# Mutating a minibinder against an EfeO-type cupredoxin-like protein

The target is an EfeO-type cupredoxin-like domain-containing protein from the Terrabacteria group.

Target sequence: MAFALPAACGGAGQPPTETLQAPESSAASGAPAASVPAAPGQTVQVRIVNFAFDPAELTIPAGTTVVWTNEDQAPHTVTSVDGSFRSDGNLATGDVYRFTFTTPGTFAYICAIHGSMKATVVVTSGRSY

Starting binder: MMRVFLTEKQRKEILKEIEKALPNNKKGVYIGKPLKDGTVLLIIDYEYEGSISANPANMISKKDFKIIKKIVDKYGVKYEDHQ

Predicted starting complex, target first:
């Protein structure tokens, strides 16, 4: 829900972190938790295979989690050109990296070991139905 | 790197020639996953002018790549060479 309180600073607009009386905007007894969403959005796979990202160009709506899996015997990375995302070191065979794209834009990335391995993620502003 | 598109027979022969020409090589030559039409791949991960790598020790030297390239070229096969 777009009007739900941000998780980073606590609920409703900026209650104190140690709010003595902060009601959970969600789970009152017997009420659904409207303001605490599960990790929503779709998940999309990208294979790292044959020294390439497959697909090399991916278009997703904002809120999508992308999951990279290294299927090569060689190690690879997922390294954004602009620094907005980066795998935690090398991905060995079978290793997975996940990133959730929340900001619309076009995000180029490479393998930092093999700089000729290039790909893009295009994130659209629409979370339309 | 160079991705070479081959039949299984061609890949086997090329690998034998590479092993004969570079008997101490332990790196940079990878067997790729086959494509849907049965085409198989050989991948040569090599150093080139201006290459940047966190692990250059895992790549074929420019000198040894010239040897491998000569072997591959004898077969007249399709490849993609990405620097």
């Amino acid at each position: 829900m777009a009007f739900a309180l941000p998780a980073a600073c606590g609920g409703a607009g900026q209650p104190p972190t140690e709010t003595l009386q902060a009601p959970e905007s969600s789970a009152a007894s017997g009420a659904p938790a409207a303001s605490v969403p599960a990790a929503p959005g779709q998940t999309v796979q990208v294979r790292i295979v044959n020294f390439a990202f497959d697909p090399a160009e991916l278009t997703i709506p904002a809120g999508t989690t992308v999951v990279w899996t290294n299927e090569d015997q060689a190690p690879h990375t997922v390294t954004s050109v602009d620094g907005s995302f980066r795998s935690d070191g090398n991905l060995a065979t079978g290793d997975v990296y996940r990133f959730t794209f929340t900001t619309p834009g076009t995000f180029a990335y490479i393998c930092a070991i093999h700089g000729s391995m290039k790909a893009t993620v295009v994130v659209t502003s629409g979370r339309s139905y | 790197m160079m991705r070479v598109f081959l039949t299984e027979k061609q890949r086997k022969e090329i690998l034998k020639e590479i092993e004969k020409a570079l008997p101490n090589n332990k790196k940079g030559v990878y067997i790729g996953k086959p494509l849907k039409d049965g085409t198989v791949l050989l991948i040569i991960d090599y150093e080139y002018e201006g290459s940047i790598s966190a692990n250059p020790a895992n790549m074929i030297s420019k000198k040894d790549f010239k040897i491998i390239k000569k072997i591959v070229d004898k077969y007249g096969v399709k490849y993609e060479d990405h620097q």

All structures and effects described here are computed by a structural model and have not been verified by experiment.

## Around target N50 and F51

What happens when the binder receives G32->H and L35->Y?

Prediction: The modelled interaction gets much weaker, and the starting design remains the current lead. Both original loop residues only graze target N50, and the mutant has no reliable placement on the target. The loop may lack room for rings, or may need glycine's flexibility.

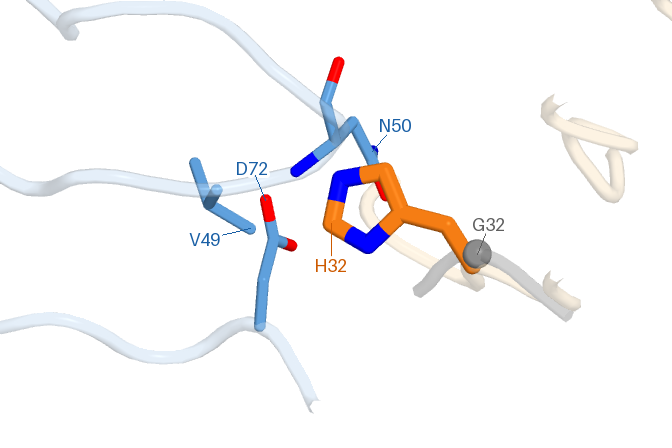
G32->H overlaid on the earlier pose near target V49, N50 and D72, with the old side chain gray, the new one orange and the target blue. These views use one predicted model apiece and draw its polar contacts as dashes; the text goes by what most predictions agree on, which may be fewer bonds.

How does the binder respond to L35->H with L41->T?

Prediction: The calculation strongly disfavors the pair. Binder L41 rests against target N50 from the third strand, while L35 only brushes it. No dependable pose emerges, perhaps because more polar replacements remove hydrophobic support from this corner.

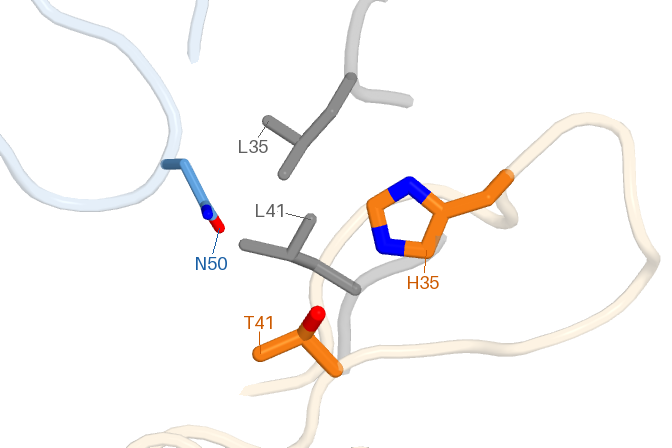
L41->T and L35->H beside target N50.

What do Y30->F and Q83->L do?

Prediction: They are predicted to destabilize the complex greatly. Binder Y30, on the second strand, lies against target F51, Q73 and A74, whereas F30 keeps only F51. L83, like Q83, skims the target near S116, and binder S53 loses its hydrogen bond to the target I113 backbone. Tyrosine's hydroxyl may help the ring reach Q73 and A74, though its effect is not isolated.

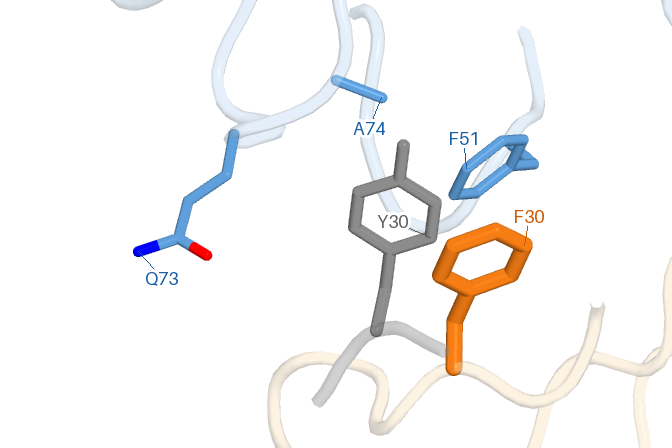
Y30->F with target F51, Q73 and A74.

What about R3->H together with Y30->A?

Prediction: This is predicted to be highly deleterious. Binder R3, on the first strand, hydrogen-bonds to the backbone of target F51, whose side chain meets binder Y30. Histidine has less reach and alanine has no ring, which could explain why the mutant finds no convincing pose.

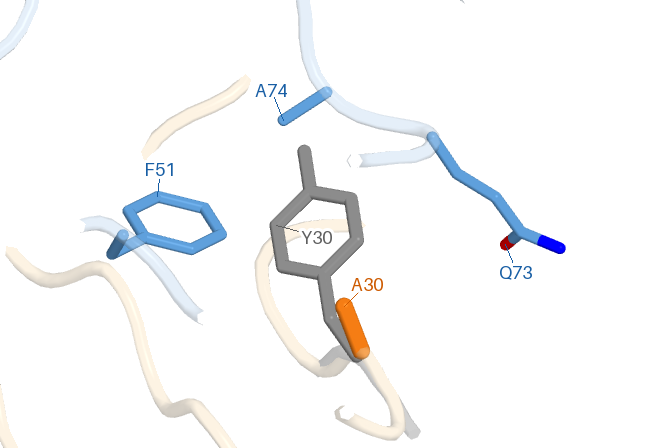
Y30->A overlaid on the earlier pose beside target F51, Q73 and A74.

How do M1->G, R3->K, K33->R and D45->S fare together?

Prediction: The modelled interaction weakens sharply. G1 loses methionine's packing against target F51, and S45 only grazes F51 and H114, where D45 had packed against the former and hydrogen-bonded to the latter. Binder K3 bonds to the target N50 backbone and lies against F51. R33 keeps lysine's contacts with target V49 and N50 and adds a salt bridge to E71, but sits near the like-charged R47. The losses and this repulsion plausibly outweigh the gains.

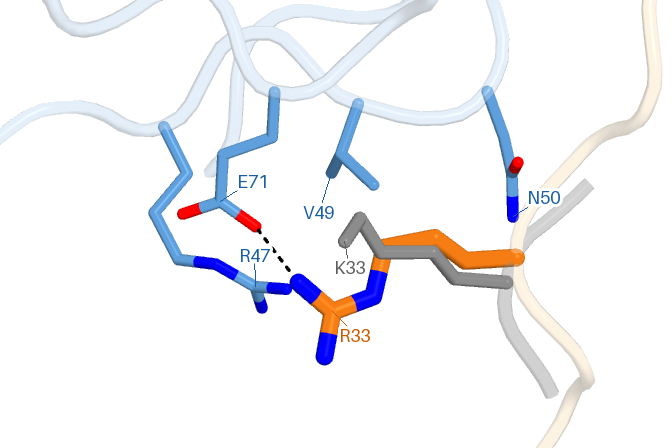
K33->R among target R47, V49, N50 and E71.

## The binder loop facing target V49 and N50

What follows from G32->N and L41->N?

Prediction: The complex is predicted to be much less stable, and no trustworthy pose is found. Both binder positions border target N50. Asparagine could in principle hydrogen-bond there, but may crowd position 32 and poorly replace the hydrophobic L41.

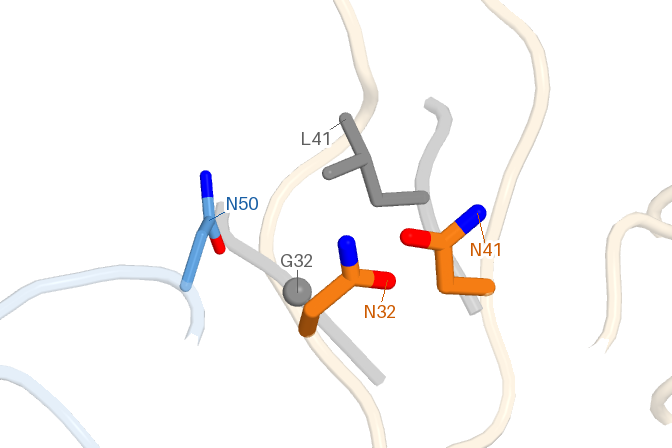
G32->N and L41->N next to target N50.

And if G32->N is paired with K33->T?

Prediction: The calculation again strongly disfavors the mutant, which it cannot place reliably. Binder K33 lies along target V49 and hydrogen-bonds to N50 through its own backbone. Short, branched threonine might disturb both contacts, although the mutation at 32 could also be responsible.

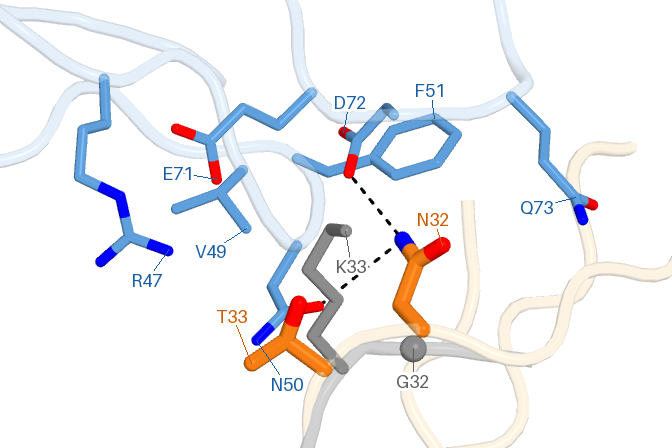
K33->T and G32->N near target V49, N50 and E71.

What is the effect of Y30->R, K33->Q, L41->F and M59->H?

Prediction: A large loss of modelled binding follows. The original side chains meet target F51, V49, N50 and I113, respectively, so the mutations span much of the interface. With no credible pose, the cost cannot be traced to any one of them.

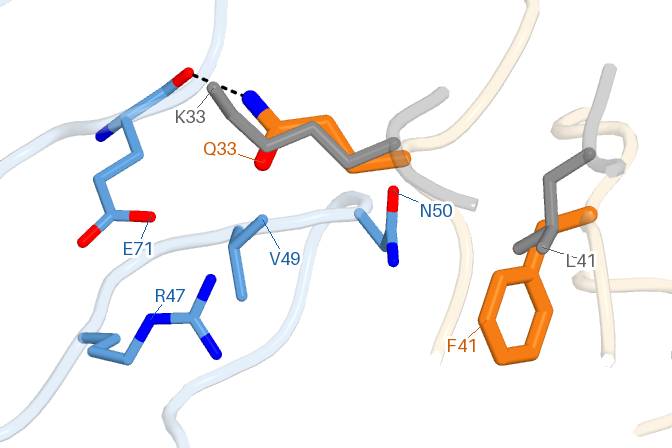
K33->Q and L41->F near target R47, V49, N50 and E71.

## Target F51 and the flanking loops

What comes of R3->K with E8->K?

Prediction: The pair is predicted to be beneficial, and this mutant becomes the current lead. Where binder R3 bonded only to the target F51 backbone, K3 bonds to the backbones of both N50 and F51 and also lies against F51. Lysine's compact amine and flexible chain seem to suit this spot. Position 8, in the first helix, makes no lasting contact either way, though its charge reversal may contribute. The gain comes despite binder S53 losing its hydrogen bond to target I113.

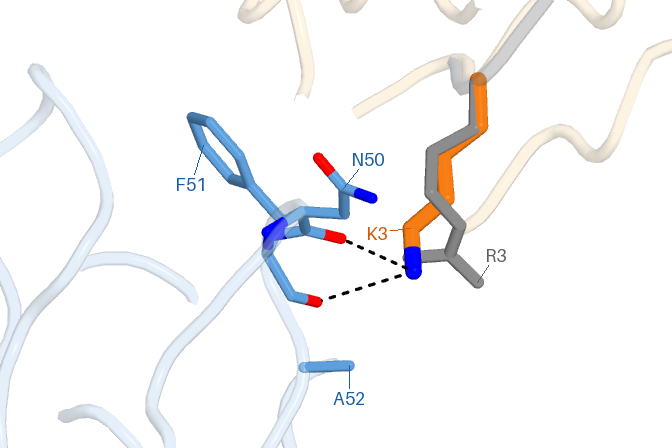
R3->K beside target N50, F51 and A52, with the old binder overlaid on the new pose.

How does the current lead take K3->G, V29->I, I52->R and S53->E?

Prediction: The modelled interaction becomes far weaker, with no reliable pose. Glycine cannot supply lysine's side-chain contacts with target N50 and F51. Binder I52 and S53 lightly touch target I113, a hydrophobic residue that may not welcome charged neighbors. Binder V29 has no steady contact to lose.

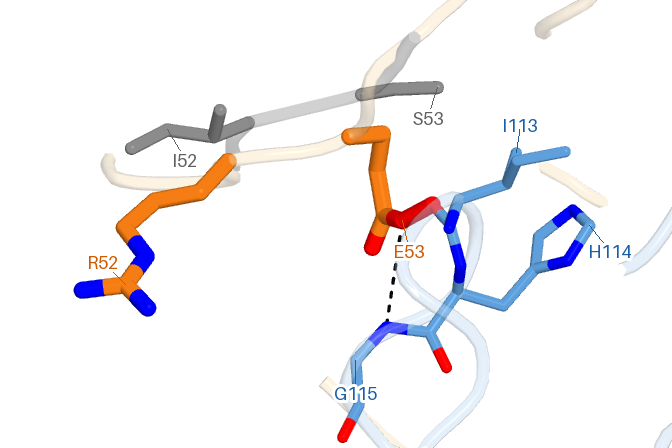
S53->E and I52->R near target I113, H114 and G115.

What do K27->Q, V29->D, Y30->R and K33->I bring?

Prediction: They are strongly disfavored, and the model cannot settle on a pose. Binder K27 and V29 make no lasting contact, but Y30 covers target F51, Q73 and A74, and K33 meets V49 and N50. Replacing these two is a plausible cause, and aspartate may also unsettle the binder's second strand.

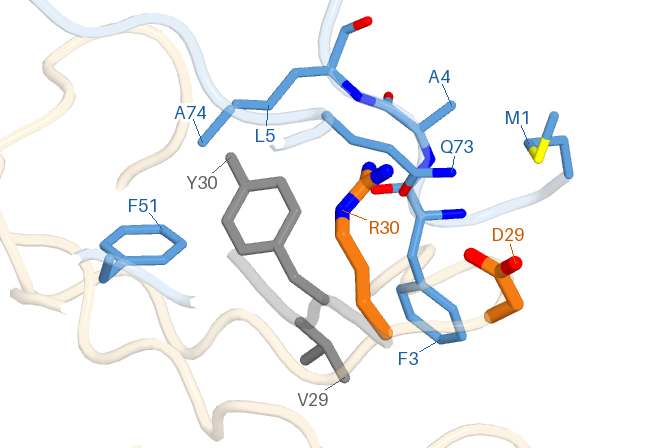
Y30->R and V29->D overlaid on the earlier pose, with target residues including F51, Q73 and A74.

What if the mutations are L15->Y, V29->W, Y30->R and N55->D?

Prediction: The set is predicted to be severely deleterious, leaving the binder's placement uncertain. Binder L15 and V29 have no steady target contact, so large rings there may strain the fold. Binder N55 only skims target P75, N90 and I113. Arginine at 30 again removes the ring beside target F51.

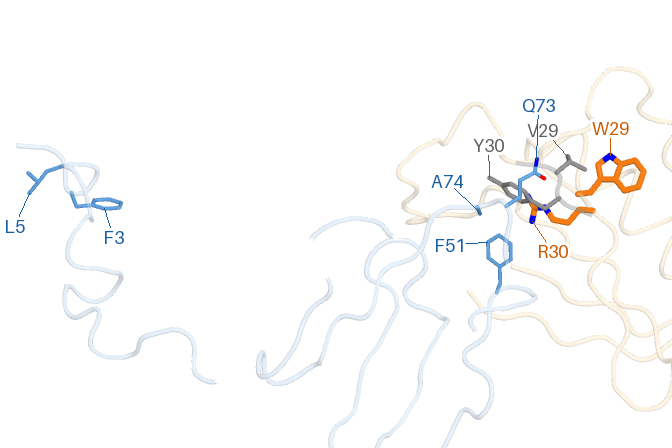
Y30->R and V29->W with target F3, L5, F51, Q73 and A74.

How does N25->S combine with K33->F?

Prediction: Modelled binding falls steeply, and no convincing pose remains. Binder N25 makes no lasting contact, which points tentatively to position 33. Phenylalanine could cover target V49, but a rigid, uncharged ring may fit less well than lysine between V49 and the acidic E71.

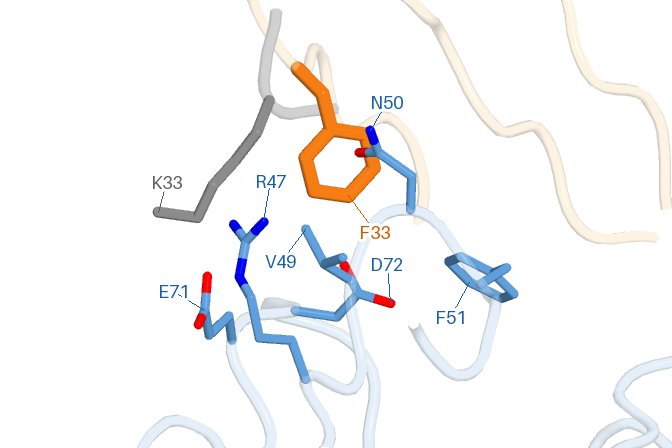
K33->F overlaid on the earlier pose near target R47, V49, N50 and E71.

## From target F51 to the A112–H114 loop

What results from N25->F, K26->L, I44->F and D45->N?

Prediction: The calculation disfavors this mutant by a wide margin. Binder positions 25, 26 and 44 have no steady contact before or after. N45 only brushes target H114, losing aspartate's hydrogen bond to it and its packing against F51. Binder Y30 also slips off target Q73, while S53 regains its bond to the I113 backbone. As with the earlier serine, the contacts suggest that H114 prefers a carboxylate partner.

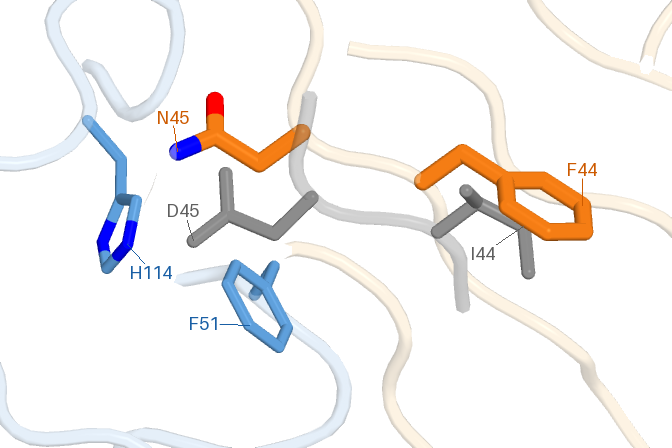
D45->N and I44->F with target F51 and H114.

Where do K3->R, E19->K, K26->L and S53->N take the binder?

Prediction: They markedly destabilize the modelled complex. Binder R3 keeps the bond to the target N50 backbone but loses lysine's hydrogen bond and packing with F51. N53 only grazes target A112 and I113, and binder positions 19 and 26 stay out of steady contact. The result fits a preference for lysine at 3 without proving it.

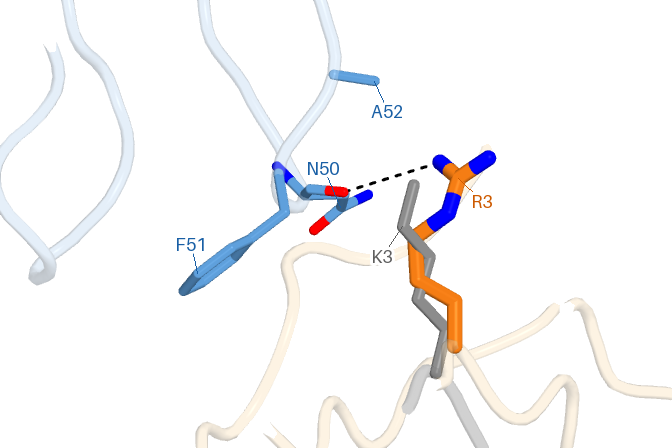
K3->R beside target N50, F51 and A52.

What happens with E49->S, S53->N, A54->N and N55->D?

Prediction: The modelled interaction gets stronger, and the mutant becomes the current lead. Where binder S53 only brushed target I113, N53 lies against it and hydrogen-bonds to the A112 backbone. Binder positions 49 and 54 still make no lasting contact, D55 gives up the faint contacts of N55, and L41 leaves target N50. Since N53 made no such bond in the previous mutant, the neighboring mutations may help position it, and it cannot take sole credit.

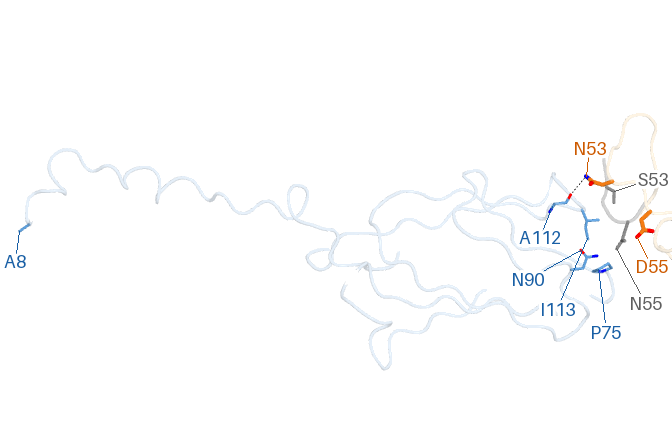
S53->N and N55->D with target residues including P75, N90, A112 and I113.

## The whole interface

This last mutant is the best overall. It carries R3->K, E8->K, E49->S, S53->N, A54->N and N55->D, and is predicted to bind far better than the starting design, with a confidently modelled interface.

Final binder: MMKVFLTKKQRKEILKEIEKALPNNKKGVYIGKPLKDGTVLLIIDYEYSGSINNDPANMISKKDFKIIKKIVDKYGVKYEDHQ

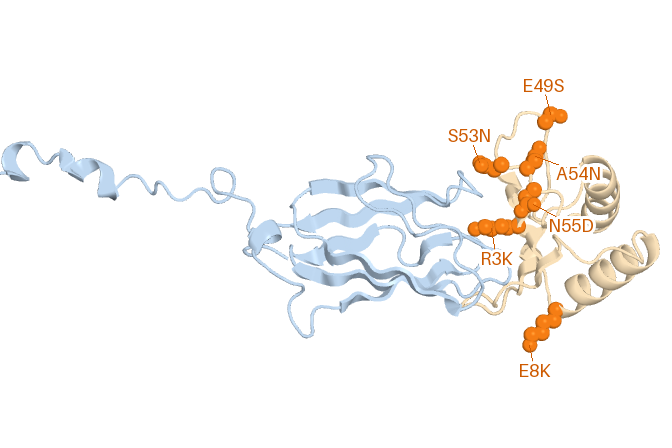
The final complex, with the target pale blue, the binder pale orange and the side chains that differ from the start as orange spheres.

The predictions favor a binder that surrounds target F51 with methionine at 1, tyrosine at 30 and isoleucine at 43, plus a lysine at 3 that also bonds to the target's N50 and F51 backbone. They favor another lysine at 33, which in the final design lies along target V49, bonds to N50 and forms a salt bridge with E71. On the other flank, they favor aspartate at 45 for target H114 and, in a suitable loop, asparagine at 53 for A112 and I113. Binder H82 adds packing against target S116.

The calculations argue against replacing binder Y30, K33 or D45, adding a side chain at G32, shortening K3, or swapping L35 and L41 for polar or aromatic residues. Because every mutant combines several mutations, these preferences are inferences about individual positions.